Target, KLLA0E24663p: MGNTKDLNQLRRKLPTVKTFSHDKIKTTIYVKSSSPYISVVKRTNRFLSNLHRRKSEYITLLGMGKAVFKTLSVAAHFNTMGDYKVDILTKTLDVLDEVFADDGKDEDGNEVSTEDRETELTKRTLSGVEVRISPV

Starting antibody Fv: VH: QVQLVQSGAEVKKPGASVKVSCKASGYTLTSHWLSWVRQAPGQGLEWMGVILTGNLRLYAQKLQGRVTMTTDTSTSTAYMELRSLRSDDTAVYYCARYDDYRLDVWGQGTTVTVSS VL: DIQMTQSPSSLSASVGDRVTITCRASEDIDKELSWYQQKPGKAPKLLIYAASTLQTGVPSRFSGSGSGTDFTLTISSLQPEDFATYYCQQDVSLPTFGQGTKLEIK

A model of the two together, with the target as the first chain:
Amino acid sequence: MGNTKDLNQLRRKLPTVKTFSHDKIKTTIYVKSSSPYISVVKRTNRFLSNLHRRKSEYITLLGMGKAVFKTLSVAAHFNTMGDYKVDILTKTLDVLDEVFADDGKDEDGNEVSTEDRETELTKRTLSGVEVRISPV
Amino acid sequence: QVQLVQSGAEVKKPGASVKVSCKASGYTLTSHWLSWVRQAPGQGLEWMGVILTGNLRLYAQKLQGRVTMTTDTSTSTAYMELRSLRSDDTAVYYCARYDDYRLDVWGQGTTVTVSS
Amino acid sequence: DIQMTQSPSSLSASVGDRVTITCRASEDIDKELSWYQQKPGKAPKLLIYAASTLQTGVPSRFSGSGSGTDFTLTISSLQPEDFATYYCQQDVSLPTFGQGTKLEIK
């Protein structure tokens, strides 16, 4: 990999751990670092209220990287209520970053539009937490 | 004033266990997250785990299965137990309180020496 | 895992000097960085949090700056009590600490 490429300029993050089952989609919350705490709590309540319609016995919060402390704070909130069983464990996930593989300039030095930029996938490992919440 | 006071130094043989205490005063122990951090001789700081509000526990992955962190609210004391000790567990062990995601108050440290 | 790399690992300076210590994170941590001071045989003491906010009781000669991946701790005029080891720590995720920077009297 040459040093002339803009390999650290992120276009988008692509999660590699994604399950397709309908019930898994409806019982798993991927906590974003940008999401407000109260929004995560409200969404968690909504998933819990609908849990009886699903095959899963618990909902899952995934908090990776920057989202870890927010995810733990939500877990503590539900555990303190006493109506829920909360389990937490450390999680490691591989993620794929789509990064620009060019310098963003054409041969004349002009800016190249984003859709014309070269990209490549790079793999990195994220540490985080998985929280499982179920009614007692 | 907020204060964390830890138990005294310990000398252990490989394979043994150690349980370090951390007594809180000046605040309610369970109102804040409490972390344990260790420091091997001449080395930097290593996070070991945290006890959250609601008594949830999260441990550093390399210590999973060897560490247990507990609290006794009646004595305002937190405990960290490390089992199956190895020589590379020799370190000073600190308890430290979270306030707004920062470790603002630390115990004085407990030296644990593991030697044959 | 977010690696924190400090530079330099040690330095010598005189009372009155201005000292700068740097810390680089392996990924963007926004402003979620703390600085600690540790003297021999003592627990770390929180100096700065959120990259630039002084903890209560910390002298104003200490300052912090940076965001993203590059951060600095500056001591504007060293005092005898400032000779210690300094650690950075990201607190955006599961905590990791820099390896430390030992500041010694010249």

All structures and binding effects described here are computed predictions, and none has been tested experimentally.

## Mutant 1

My read on H:W33Y with H:G54R: probably a large loss in predicted affinity against the starting design, which serves as the reference. (H: and L: mark the antibody's heavy and light chains, each numbered sequentially; target residues have no prefix.)

In the reference, H:W33 of CDR-H1 lies against the helical residues F69, L72 and S73, while the backbone of H:G54 in CDR-H2 hydrogen-bonds to N79. The mutant cannot be placed reliably on the target. Replacing glycine may restrict the loop, but the two effects cannot be separated.

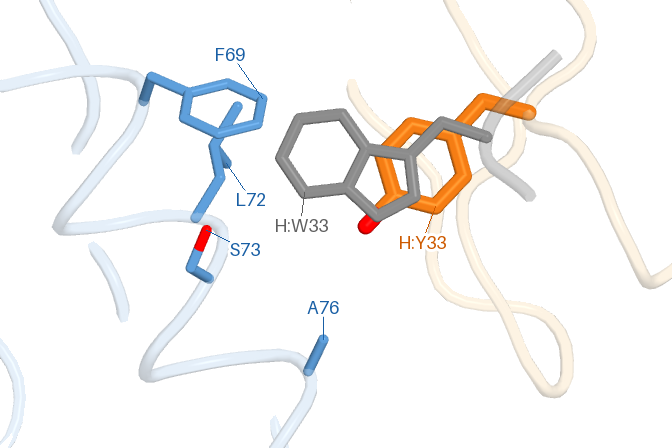
H:W33Y beside F69, L72, S73 and A76, with the old side chain gray, the new one orange and target residues blue. Only one of the repeated predictions is pictured each time, with dashes for its possible hydrogen bonds; the text counts only contacts that most of the models share.

## Mutant 2

The predicted effect of H:W33R with H:Y98Q on binding is strongly detrimental. H:W33 and the CDR-H3 residue H:Y98 both rest on F69, and both rings give way to flexible polar side chains. These plausibly suit a phenylalanine less well, though no dependable pose shows their contacts.

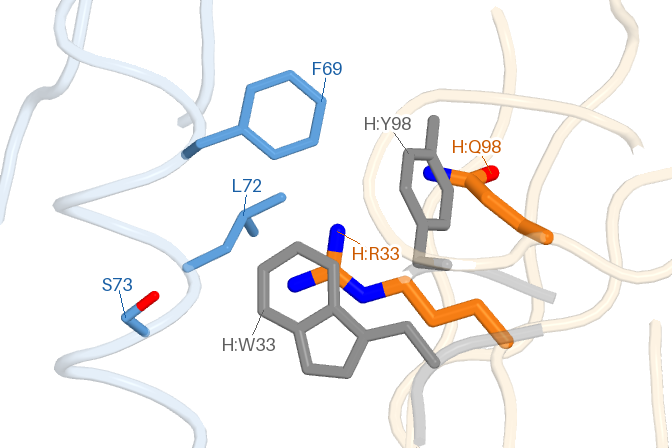
H:W33R and H:Y98Q with F69, L72 and S73.

## Mutant 3

Owing to H:L52Y and H:Y101E, the modeled complex weakens sharply. In the reference, H:L52 of CDR-H2 touches L72, and H:Y101 of CDR-H3 meets F69 and hydrogen-bonds to S73. The new binding geometry is uncertain, so crowding at L72 and a poorly accommodated charge near F69 are only possibilities.

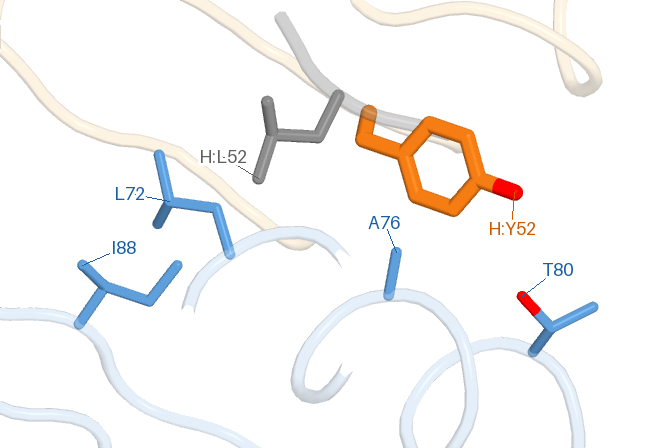
H:L52Y with L72, A76, T80 and I88.

## Mutant 4

In the predictions, H:L56R with L:S93N appears to compromise binding severely. H:L56 of CDR-H2 normally sits among A75, N79, V86 and I88, where helix meets strand, and L:S93 of CDR-L3 hydrogen-bonds to the G65 backbone. The mutant has no trustworthy pose, but the leucine's largely nonpolar site seems a poor home for arginine.

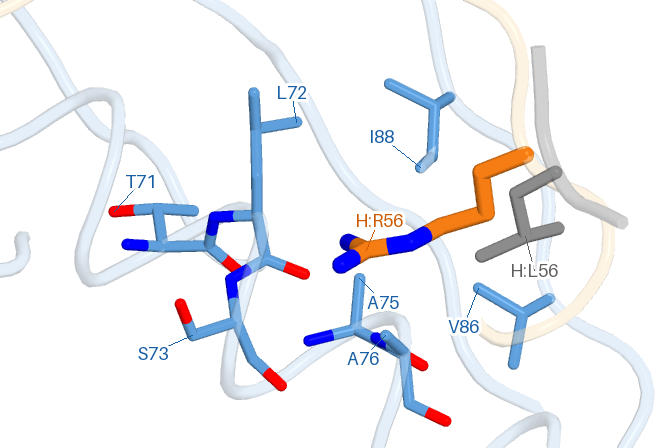
H:L56R laid onto the reference pose, with L72, A75, A76, V86 and I88.

## Mutant 5

My read on H:Y98R with L:S93H: probably a steep drop in predicted affinity. The pair removes a ring from F69 and replaces the small serine next to G65 with a bulkier residue. Either could disturb the fit, but the modeled placement is too uncertain to tell.

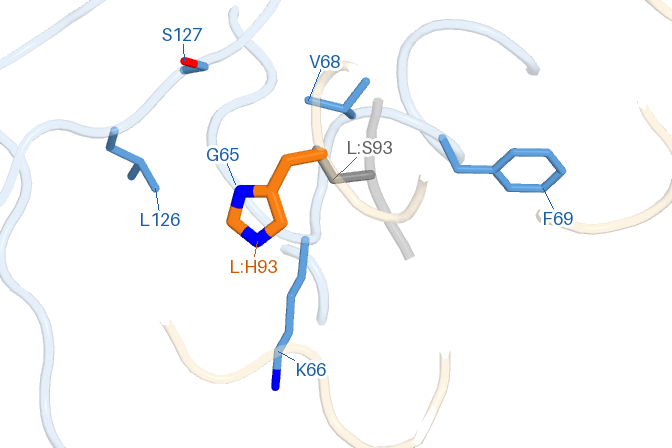
L:S93H with G65, K66, V68, F69, L126 and S127.

## Mutant 6

The computed effect of H:Y101R with L:D91S on binding is favorable, and this mutant becomes the reference. H:R101 still lies against F69, as arginine's long chain and flat guanidinium group allow, but the tyrosine's hydrogen bond to S73 is gone. CDR-L3 position L:91 only grazes F69 before and after.

The contacts do not explain the gain. Removing an acid near F69 might help, as might a cation beside its ring, but neither substitution is tested alone.

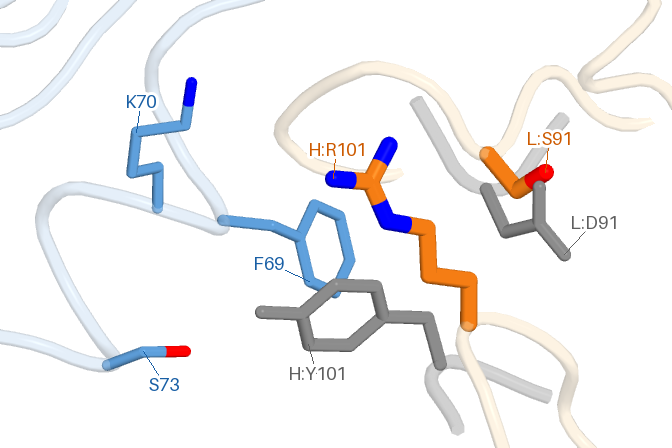
H:Y101R and L:D91S with F69, K70 and S73.

## Mutant 7

With H:W33S and L:E27Y, the modeled complex stays about as stable as before, and the reference is kept. H:S33 gives up the tryptophan's hold on F69 and L72. In CDR-L1, L:Y27 leans on R124 where the glutamate forms a salt bridge.

Elsewhere, H:Q64 gains a hydrogen bond to T90 and L:L94 reaches G128, while contacts including that of H:Y98 with F69 disappear. The tryptophan seems dispensable here, perhaps because other contacts compensate.

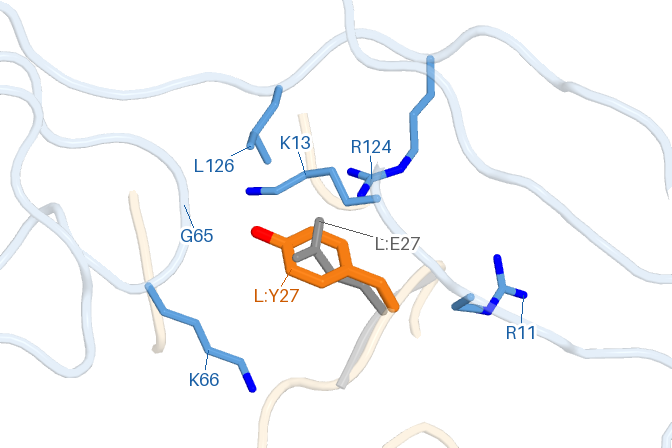
L:E27Y with K66, R124 and L126.

## Mutant 8

Per the modeling, H:L58P with H:Y59L appears to compromise binding. H:L58 of CDR-H2 spans L72 and the strand residues I88, L89, T90 and V129, whereas proline reaches only I88. Its neighbor H:59, previously at the fringe of T90, gains a backbone hydrogen bond to it, and L:S93 loses its packing against G65. The lost leucine coverage likely outweighs the new bond.

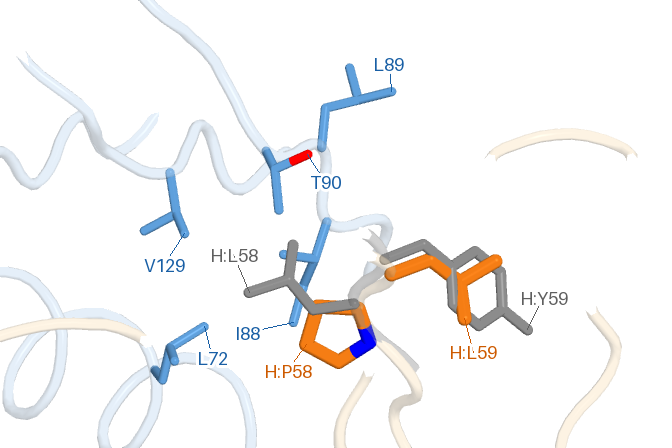
H:L58P and H:Y59L with L72, I88, L89, T90 and V129.

## Mutant 9

My read on H:R57A with L:V92D: probably a gain in predicted affinity, and both carry forward into the new reference. In CDR-L3, L:V92 merely rests against K66, while aspartate forms a salt bridge with it. CDR-H2 position H:57 has only glancing contact with I88 either way.

L:S91 and L:P95 now close onto F69 and L:L94 onto S127, although L:D28 loses its own salt bridge to K66 and L:S93 leaves V68. Charge pairing at L:92 is an attractive explanation, but H:R57A may also contribute.

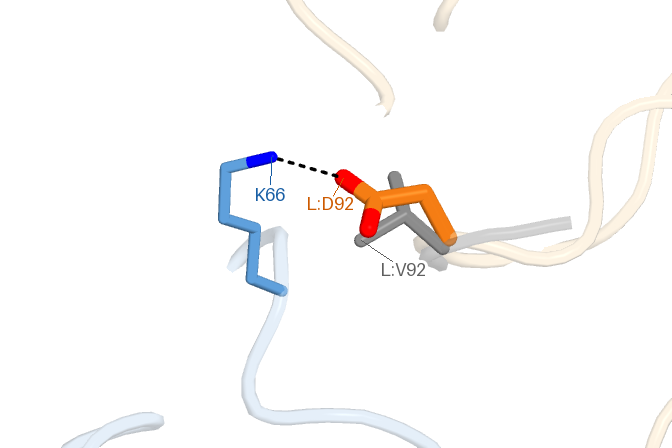
L:V92D with K66.

## Mutant 10

The expected effect of H:L52V with H:Y98F on binding is roughly neutral, and neither is adopted. H:V52 keeps L72 and trades I88 for A76. H:F98 stays on F69, suggesting that the tyrosine hydroxyl matters little. New hydrogen bonds from H:Y59 and H:Q64 to T90 may offset packing lost elsewhere at L89, F69 and V68.

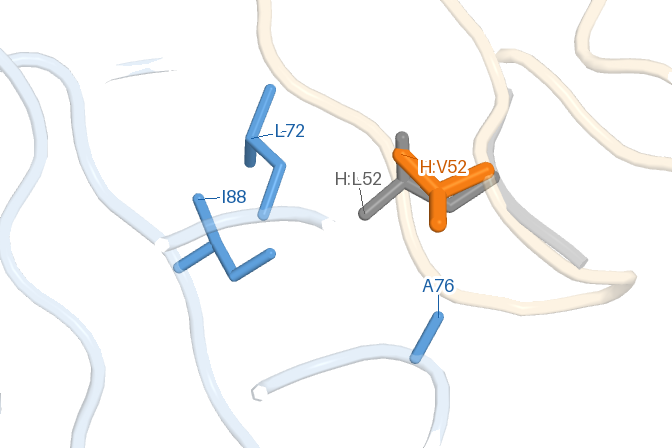
H:L52V with L72, A76 and I88.

## Mutant 11

Owing to L:D30E and L:D92K, the complex is predicted to weaken greatly. CDR-L1 position L:30 keeps its salt bridge to K66 as glutamate, but L:K92 can only lie alongside that lysine. The backbone hydrogen bond from L:D28 to K66 also goes, as does some CDR-L3 packing on F69 and V68. Charge reversal beside K66 is the likelier cause.

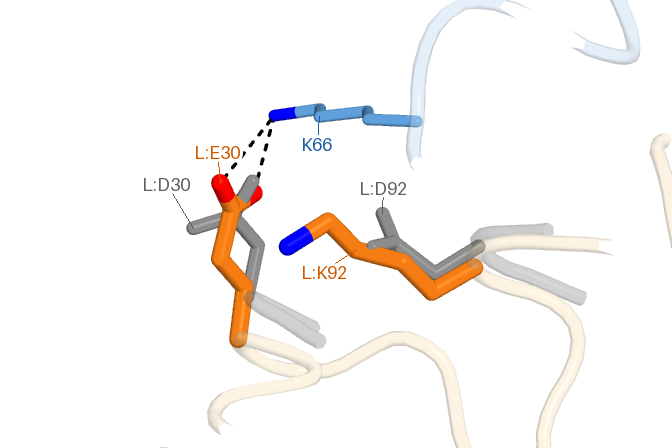
L:D92K and L:D30E with K66.

## Mutant 12

By the calculations, L:D92E with L:S93R appears to reduce binding. L:E92 preserves the salt bridge to K66. L:R93 still touches G65, but loses the serine's hydrogen bond and brings a positive charge close to R124.

L:D28 and L:D30 lose their bonds to K66 and H:Y98 leaves F69, while H:Y59 gains a backbone hydrogen bond to T90. Repulsion and the extra length of both side chains may unsettle the arrangement around K66.

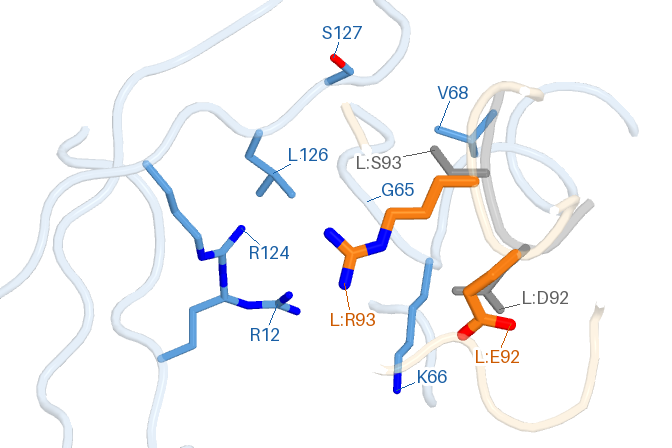
L:S93R and L:D92E with G65, K66, V68 and R124.

## Mutant 13

My read on H:A57M with H:R101Y: probably a large loss in computed affinity. Methionine, like alanine, hardly engages I88. The restored tyrosine contacts F69 and recovers its hydrogen bond to S73, so the contacts offer no explanation. The result fits mutants 6 and 9 in hinting at a preference for arginine at H:101, a small residue at H:57, or both.

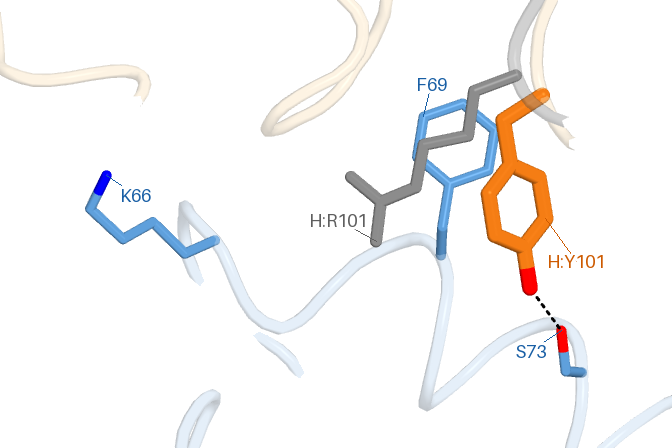
H:R101Y with K66, F69 and S73.

## Mutant 14

The modeled effect of H:L56T with H:L58I on binding is highly detrimental. H:T56 leaves the A75, N79, V86 and I88 patch and only brushes T90. H:I58 retains just L72, and the antibody sits differently. Both replacements branch at the beta carbon, and threonine is also shorter and more polar, so they may be unable to reproduce the leucines' fit.

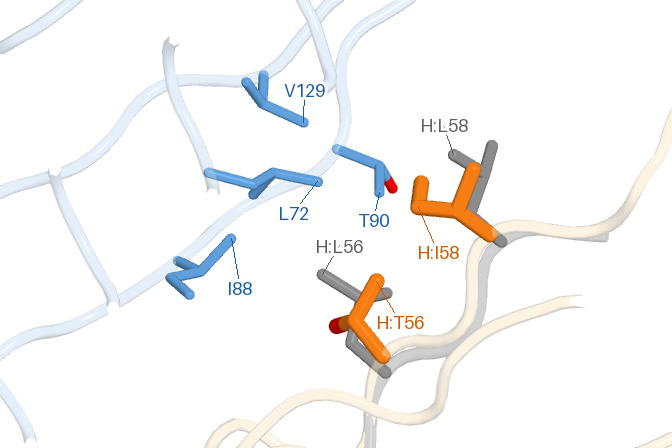
H:L58I and H:L56T with L72, I88, T90 and V129, the reference binder laid onto the mutant's pose.

## Mutant 15

Owing to H:L56A and L:I29L, the predicted complex weakens. Alanine keeps none of the contacts of H:L56, CDR-L1 position L:29 loses its faint touch on K66, and the binding pose shifts. Since L:I29 is peripheral, vacating the patch around V86 and I88 is the more plausible cause.

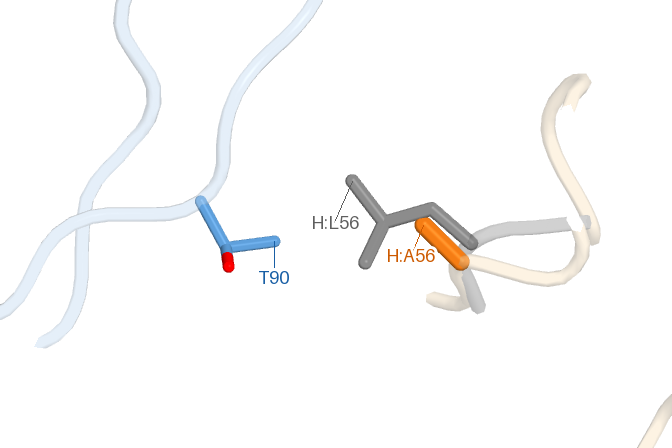
H:L56A with T90, the reference binder laid onto the mutant's pose.

## Final design and target preferences

The best design is mutant 9, which carries H:R57A, H:Y101R, L:D91S and L:V92D and is predicted to bind far better than the starting antibody.

Final sequence: VH: QVQLVQSGAEVKKPGASVKVSCKASGYTLTSHWLSWVRQAPGQGLEWMGVILTGNLALYAQKLQGRVTMTTDTSTSTAYMELRSLRSDDTAVYYCARYDDRRLDVWGQGTTVTVSS VL: DIQMTQSPSSLSASVGDRVTITCRASEDIDKELSWYQQKPGKAPKLLIYAASTLQTGVPSRFSGSGSGTDFTLTISSLQPEDFATYYCQQSDSLPTFGQGTKLEIK

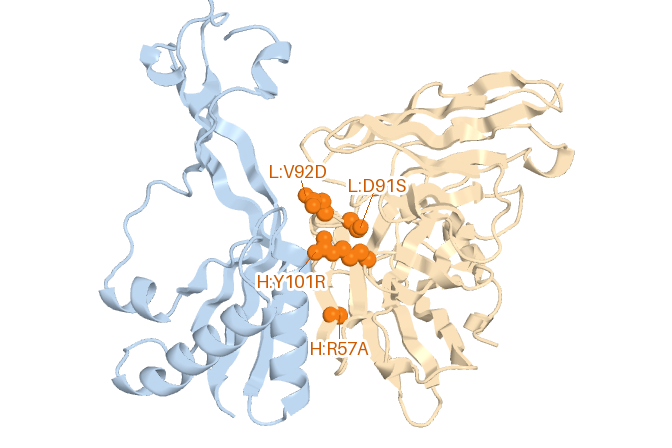
The final complex, with the target pale blue, the binder pale orange and side chains that differ from the start as orange spheres.

The predictions favor leucines at H:56 and H:58, covering the largely hydrophobic surface that includes L72, A75, V86, I88 and V129. Every mutant that replaces either fares worse, although each carries two substitutions. Nearby, H:52 accepts leucine or valine against L72.

Around F69, they favor an aromatic ring at H:98 and arginine at H:101 paired with serine at L:91. A hydrogen bond from H:101 to S73 is not required. H:W33 also covers this helix, though serine is tolerated there alongside L:E27Y.

At the G65 and K66 loop, they favor acidic partners for the lysine, namely L:D30 and L:D92, the latter gained together with alanine at H:57. A small hydrogen-bonding serine suits L:93.

The predictions argue against a positive charge at L:92, larger residues at L:93, glutamine or arginine at H:98, and side chains that shorten, reshape or add charge to the leucine pair at H:56 and H:58.